# Fitting a minibinder to the immunity protein CdiI

How does a small protein cover a surface that is both oily and charged? The site on the bacterial immunity protein CdiI spreads across strands and loops, mixing hydrophobic side chains with many acidic ones. A binder has to bury nonpolar surface without stranding polar groups away from water.

The target sequence is: MNMEEILNPVEIAIDNEDSDDGFFSVGFILNFDVDQVPHNIGLCRDAYENPDSIYVEPDDQIYGFRTRNASFTVNELILTISLHDENKFYWDGSKSVRIKLDPKKKDDAVACLRRIFDLQP

The starting binder, 67 residues with two helices, is: SEEDKPPDNEFRRMKKKQFDALEKLLSRAQGDDDVDEEILEPIEKALERIIEKMKDFREEREEEEEQ

A model of the two together, with the target as the first chain:
């Protein structure tokens, strides 16, 4: 596990609606300082169109990537997202990111992340 | 590289959700007399940044349609 900085979101956007369209997303809004990247990290899965992959977008579509091999863990309030393929996070080239979850949103975020990371071949 | 390009729907849905969350955050902060401008201004700038990204996306599509 990398001992680098833990990112602290100011807001977490969760789309784990009960609609039957099969789209799940979690967005971490991290900071508003133009010089401090990343500003946000989005993860989503369209279970109907792309059930075998996760789309990950930090900041902008040009930095986005699709991965078929990633995982997450949560220890207390610390979420770690790990990439196990050729993809890297653009700002530091790392294969993992650590994010502190708001206690009030932790359960909803984790439930949605389980839907996102439940890849179907 | 087109096979790795995200579908427009995924980009738009994620950004819309992030925008909605920030608007709610801003609305709650504006209604709270204890919140000072140092907190409000960065949220407003983040909303502007998302709007700018959506304008850039639309502009690229319009250019493609005109070509």
């Amino acid at each position: 596990m990398n001992m680098e900085e833990i990112l602290n979101p100011v807001e977490i956007a969760i789309d784990n609606e009960d609609s039957d369209d099969g789209f799940f997303s979690v967005g971490f809004i991290l900071n508003f300082d133009v010089d401090q990247v990343p500003h946000n990290i989005g993860l989503c899965r369209d279970a109907y169109e792309n059930p075998d992959s996760i789309y990950v977008e930090p900041d902008d579509q040009i930095y986005g990537f699709r991965t078929r091999n990633a995982s997450f863990t949560v220890n207390e309030l610390i979420l770690t997202i790990s990439l196990h393929d050729e993809n890297k996070f653009y700002w530091d080239g790392s294969k993992s990111v650590r994010i502190k979850l708001d206690p009030k949103k932790k359960d909803d975020a984790v439930a949605c992340l389980r839907r996102i990371f439940d890849l179907q071949p | 590289s087109e096979e790795d390009k995200p579908p427009d729907n995924e980009f738009r849905r994620m950004k819309k959700k992030q925008f909605d969350a920030l608007e709610k955050l801003l609305s709650r902060a504006q209604g709270d007399d204890d919140v000072d401008e140092e907190i409000l201004e960065p949220i407003e700038k983040a909303l502007e940044r998302i709007i700018e990204k959506m304008k850039d996306f639309r502009e690229e599509r319009e250019e493609e349609e005109e070509q």

The structures and binding effects here may be plausible, but all are computed and none is measured. Each step makes substitutions in the template, meaning the best binder so far, and is compared with it.

## 1. K53→Q

Is K53→Q predicted to be harmful or helpful to the complex? Helpful, and it enters the template.

On binder helix 2, lysine hydrogen-bonds to the backbone of target D59 and rests against target D60. Glutamine keeps the hydrogen bond without the D60 contact, so a neutral donor seems sufficient. Binder E10 also gains a hydrogen bond to target N50, though other contacts loosen, leaving the source of the gain uncertain.

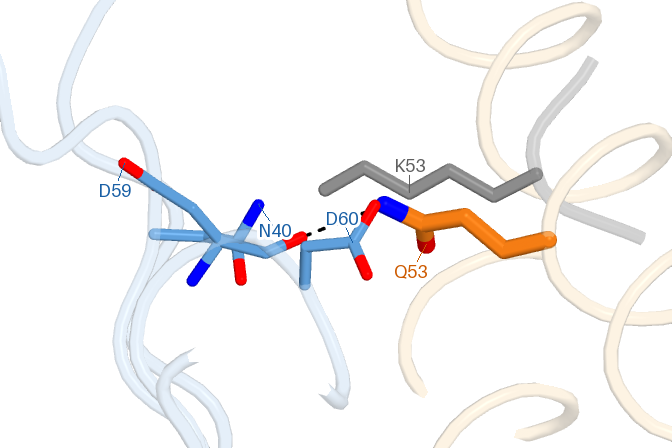
K53→Q near target N40, D59 and D60, with the old side chain gray, the new one orange and target residues blue. Dashes in these pictures mark polar contacts in a single prediction; a bond that most other predictions lack is treated as absent in the text.

## 2. L22→A

Is L22→A expected to enhance or reduce affinity? It is expected to reduce it, so leucine stays.

From helix 1, leucine lies against the target's hydrophobic I29 and F32. Alanine only grazes I29 and misses F32, probably leaving this oily patch poorly covered.

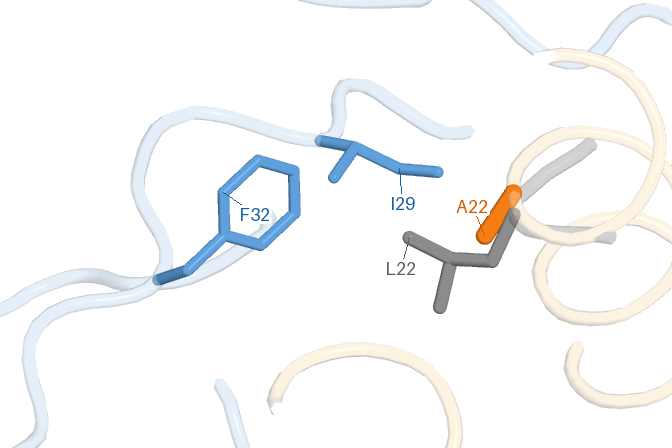
L22→A beside target I29 and F32.

## 3. E10→D and R13→I

If E10→D and R13→I were the only differences from the template, would predicted binding stay the same? No, it would fall sharply, and both are dropped.

These helix 1 residues normally share the target's F23. E10 forms a salt bridge with target R66, while R13 pairs with target D15 and D21. The variant has no reliable bound arrangement. Shortening the acid and removing the positive charge could each disrupt this network.

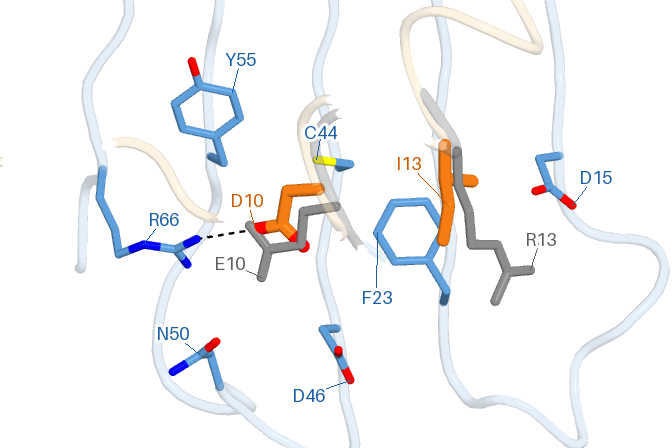
E10→D and R13→I among target residues including D15, F23, N50 and R66.

## 4. L22→N and Q53→M

Is the binder predicted to be weaker or stronger with L22→N and Q53→M? Much weaker, so the template stands.

Polar asparagine makes only faint contact with target I29 and F32, which leucine covered. Methionine leans on target D60 but cannot supply glutamine's hydrogen bond to the target's D59 backbone. Either mismatch may contribute.

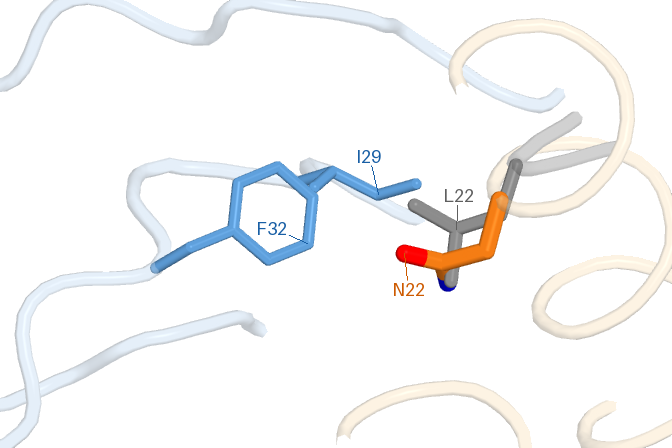
L22→N next to target I29 and F32.

## 5. E3→K

Does E3→K help or harm the modelled complex? Neither; it is roughly neutral and is not kept.

In the binder's N-terminal loop, glutamate only brushes target R66, and lysine finds no lasting partner. Reversing a charge probably matters little when it is so loosely engaged.

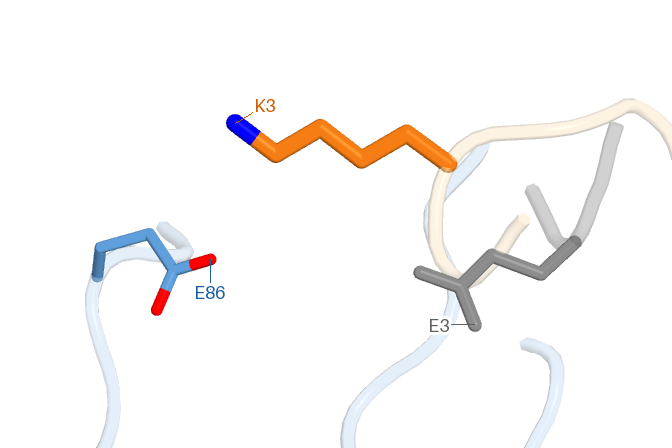
E3→K with target E86, the old binder overlaid on the new pose.

## 6. E3→P

Should we expect E3→P to raise or lower affinity? Neither, and the template keeps glutamate.

Proline makes the same glancing contact with target R66. Like lysine, it suggests that this template depends little on the side chain here.

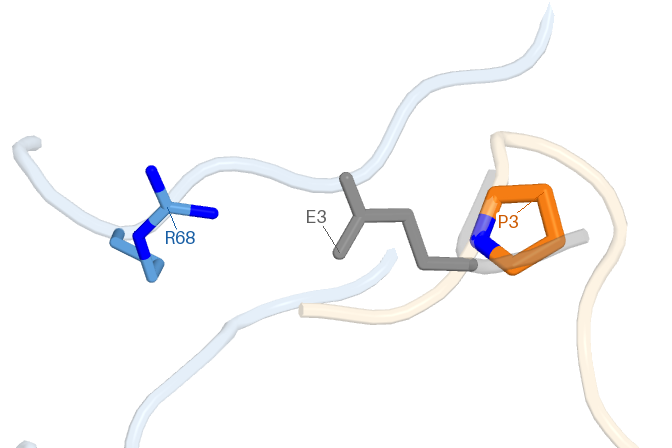
E3→P near target R68.

## 7. M14→G and F57→A

With only M14→G and F57→A changed, would computed binding hold steady? No, it would decrease, and neither is adopted.

M14 reaches from helix 1 to target G42, C44, Y55 and E57; glycine gives up these contacts and just skims target F23. On helix 2, alanine loses most of F57's contact with target Q61. Lost packing is a likely cause, and glycine may also loosen the helix.

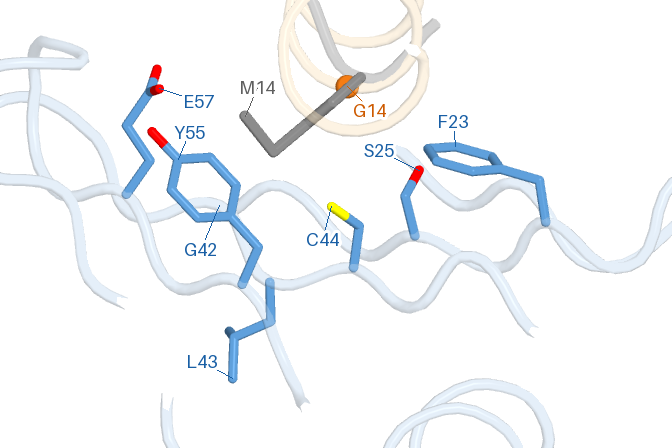
M14→G facing target residues including F23, G42, C44, Y55 and E57.

## 8. A21→L

Weaker or stronger in prediction: the binder with A21→L? Much weaker, so alanine remains.

This helix 1 alanine sits against target A13. Leucine also reaches target E11 and I29, but hydrogen bonds elsewhere disappear, from binder E10 to target N50 and binder E60 to target Q61. The added bulk may shift the whole binder, so touching more of the target need not mean fitting it better.

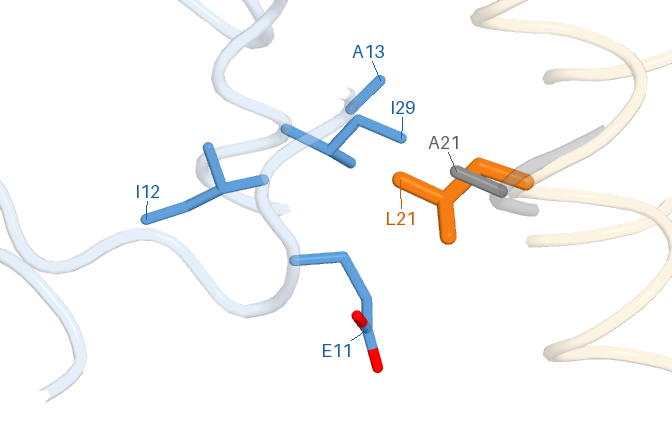
A21→L against target E11, I12, A13 and I29.

## 9. P42→K

Is P42→K harmful or helpful to the predicted complex? Helpful, and it joins the template.

Proline on helix 2 rests on target F32. Lysine preserves that contact and adds a salt bridge to target D33. Its hydrocarbon stem and charged tip seem well suited to an aromatic ring beside an acid, and replacing proline may also favor the helix.

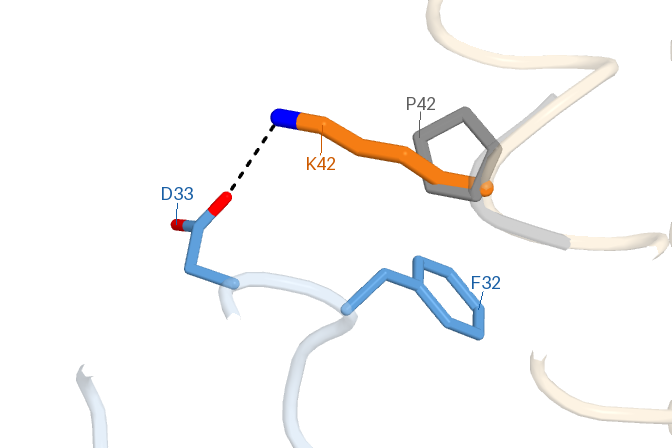
P42→K beside target F32 and D33.

## 10. F57→V

Is F57→V expected to be affinity-enhancing or affinity-reducing? Reducing, so it is set aside.

Phenylalanine lies against target Q61, which valine scarcely reaches. New packing by binder F11 and M14 does not compensate. The shorter side chain probably covers too little, as alanine may in step 7.

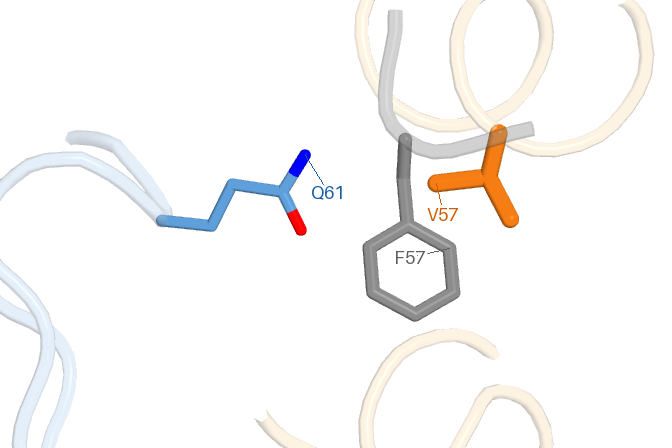
F57→V near target Q61.

## 11. F11→Y and M14→V

If the template differed only by F11→Y and M14→V, would predicted binding be unchanged? No, it would drop steeply, and both are discarded.

On helix 1, tyrosine turns F11's light contact with target E57 and Q61 into closer packing. Valine, however, retains only target C44 from methionine's partners. Together with step 7, this suggests that position 14 needs reach, although neither step changes it alone.

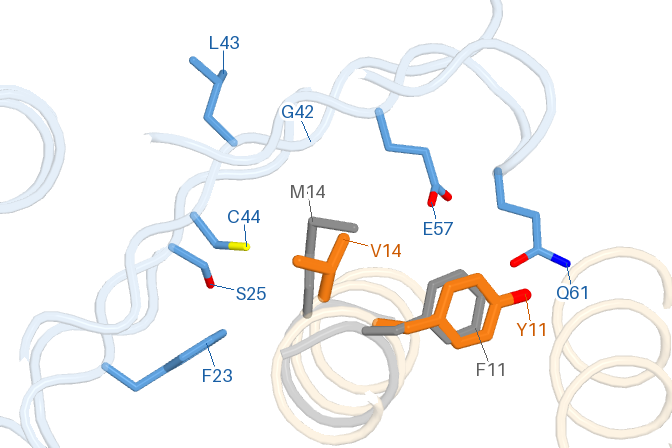
M14→V and F11→Y with target residues including G42, C44, E57 and Q61.

## 12. K5→R

Does K5→R make modelled binding weaker or stronger? Neither, and lysine stays.

This loop lysine just grazes target R66, while arginine holds no consistent contact. The swap preserves charge and apparently has little to disturb.

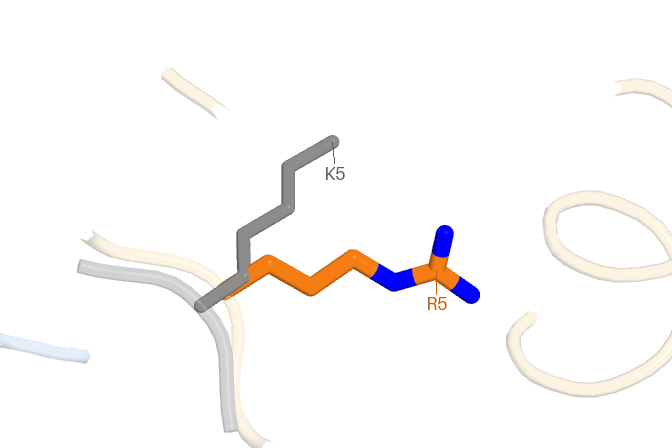
K5→R, with no target residue close enough to be drawn.

## 13. R13→A and I43→F

Are R13→A and I43→F predicted to harm or help the complex? They harm it greatly and are not retained.

Alanine cannot make arginine's salt bridges to target D15 and D21, while phenylalanine enlarges a helix 2 residue that meets target F32. No dependable pose emerges. Step 3 also removes R13 and loses the pose, making arginine the common suspect.

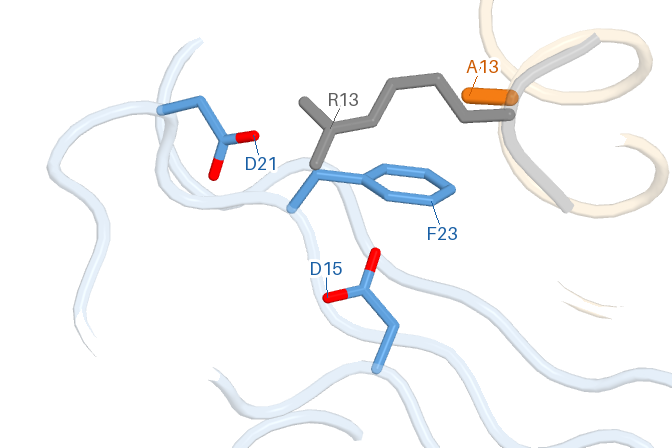
R13→A by target D15, D21 and F23.

## 14. P7→T and Q18→D

Are P7→T and Q18→D expected to enhance or reduce affinity? They are expected to enhance it, and both enter the template.

On helix 1, aspartate replaces glutamine's scattered light contacts with a hydrogen bond to target N40. Threonine, like the proline before it, hardly touches the target, but nearby binder E3 and D4 gain hydrogen bonds with target R66. Binder E10 also moves clear of the like-charged target D46. A better-seated loop and the new N40 bond could both contribute.

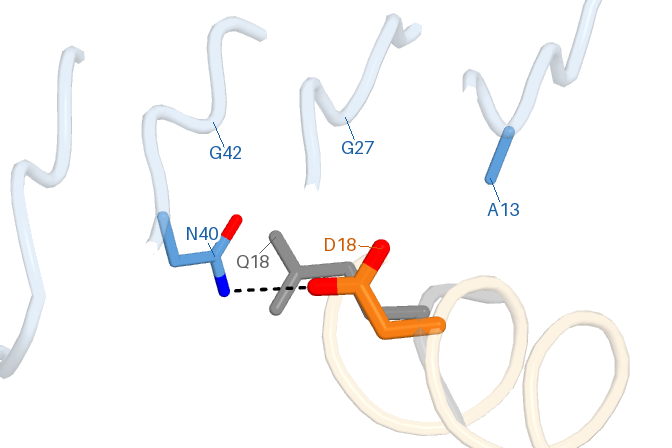
Q18→D among target A13, G27, N40 and G42.

## 15. E10→I and I43→F

With E10→I and I43→F as the only changes, would computed binding remain the same? No, it would decrease, so the template is unchanged.

Isoleucine still meets target F23 but forfeits glutamate's salt bridge to target R66 and hydrogen bond to target N50. Binder D4 loses its hold too. F43 contacts target F32 much as I43 does, so the lost polar bonds are the likelier cause. A pose survives here with F43, adding to the suspicion that R13's removal explains step 13.

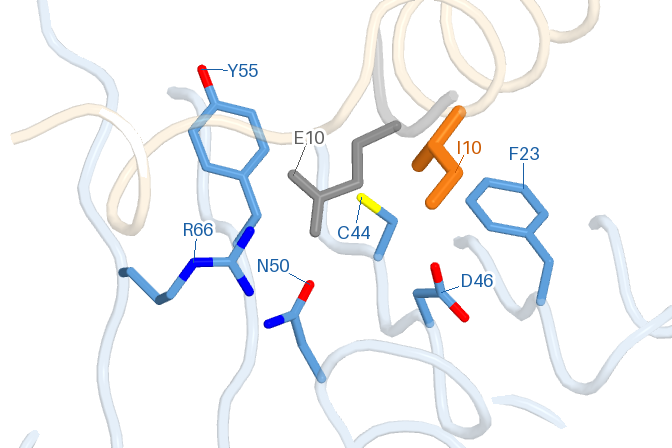
E10→I with target residues including F23, D46, N50 and R66.

## 16. F11→H and A46→F

Is predicted binding weaker or stronger with F11→H and A46→F? Stronger, and both are carried forward.

Histidine remains only lightly in touch with target E57 and Q61. On helix 2, where alanine barely reaches target F32 and V34, phenylalanine nestles against target I29, F32, V34, H39 and N40. Filling this space plausibly outweighs a lost salt bridge between binder R49 and target D60, though the two substitutions are not tested apart.

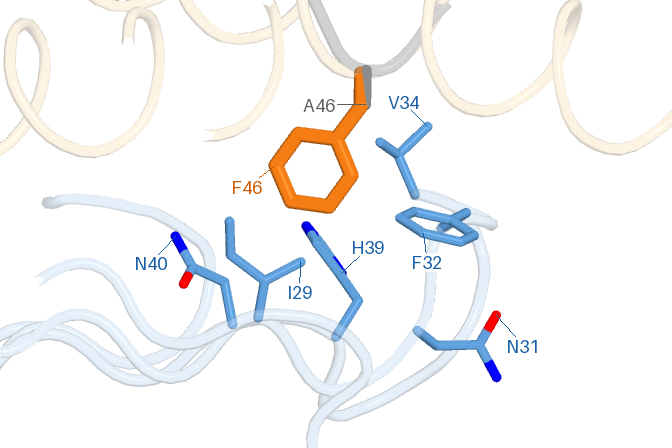
A46→F amid target I29, N31, F32, V34, H39 and N40.

## The resulting binder

The best design carries P7→T, F11→H, Q18→D, P42→K, A46→F and K53→Q. It is predicted to bind far better than the starting binder, with a confidently modelled interface.

Its sequence is: SEEDKPTDNEHRRMKKKDFDALEKLLSRAQGDDDVDEEILEKIEKFLERIIEQMKDFREEREEEEEQ

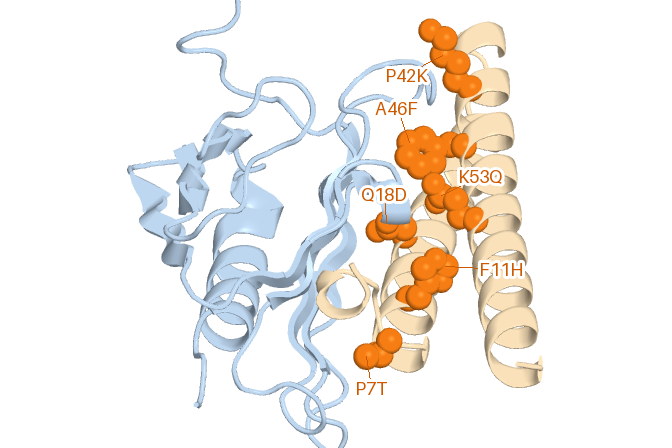
The whole final complex, with the target pale blue, the binder pale orange and side chains that differ from the start as orange spheres.

## What this target wants

The predictions favor a charged anchor on binder helix 1: R13 paired with target D15 and D21, and E10 with target R66. Beside it, they favor a long hydrophobic side chain at binder position 14, reaching target G42, C44 and Y55. Evidence for these three positions comes from paired substitutions.

Around target I29 and F32, they favor nonpolar cover from binder L22, I43 and F46. Lysine suits binder position 42 beside target F32 and D33, although its salt bridge does not persist in the final model. The favored polar contacts include binder D18 with target N40 and binder Q53 with the backbone of target D59.

The predictions argue against bulk at binder position 21, against shrinking positions 14, 22 or 57, and against stripping the charges from positions 10 and 13. The side chains tried at loop positions 3 and 5 make little difference.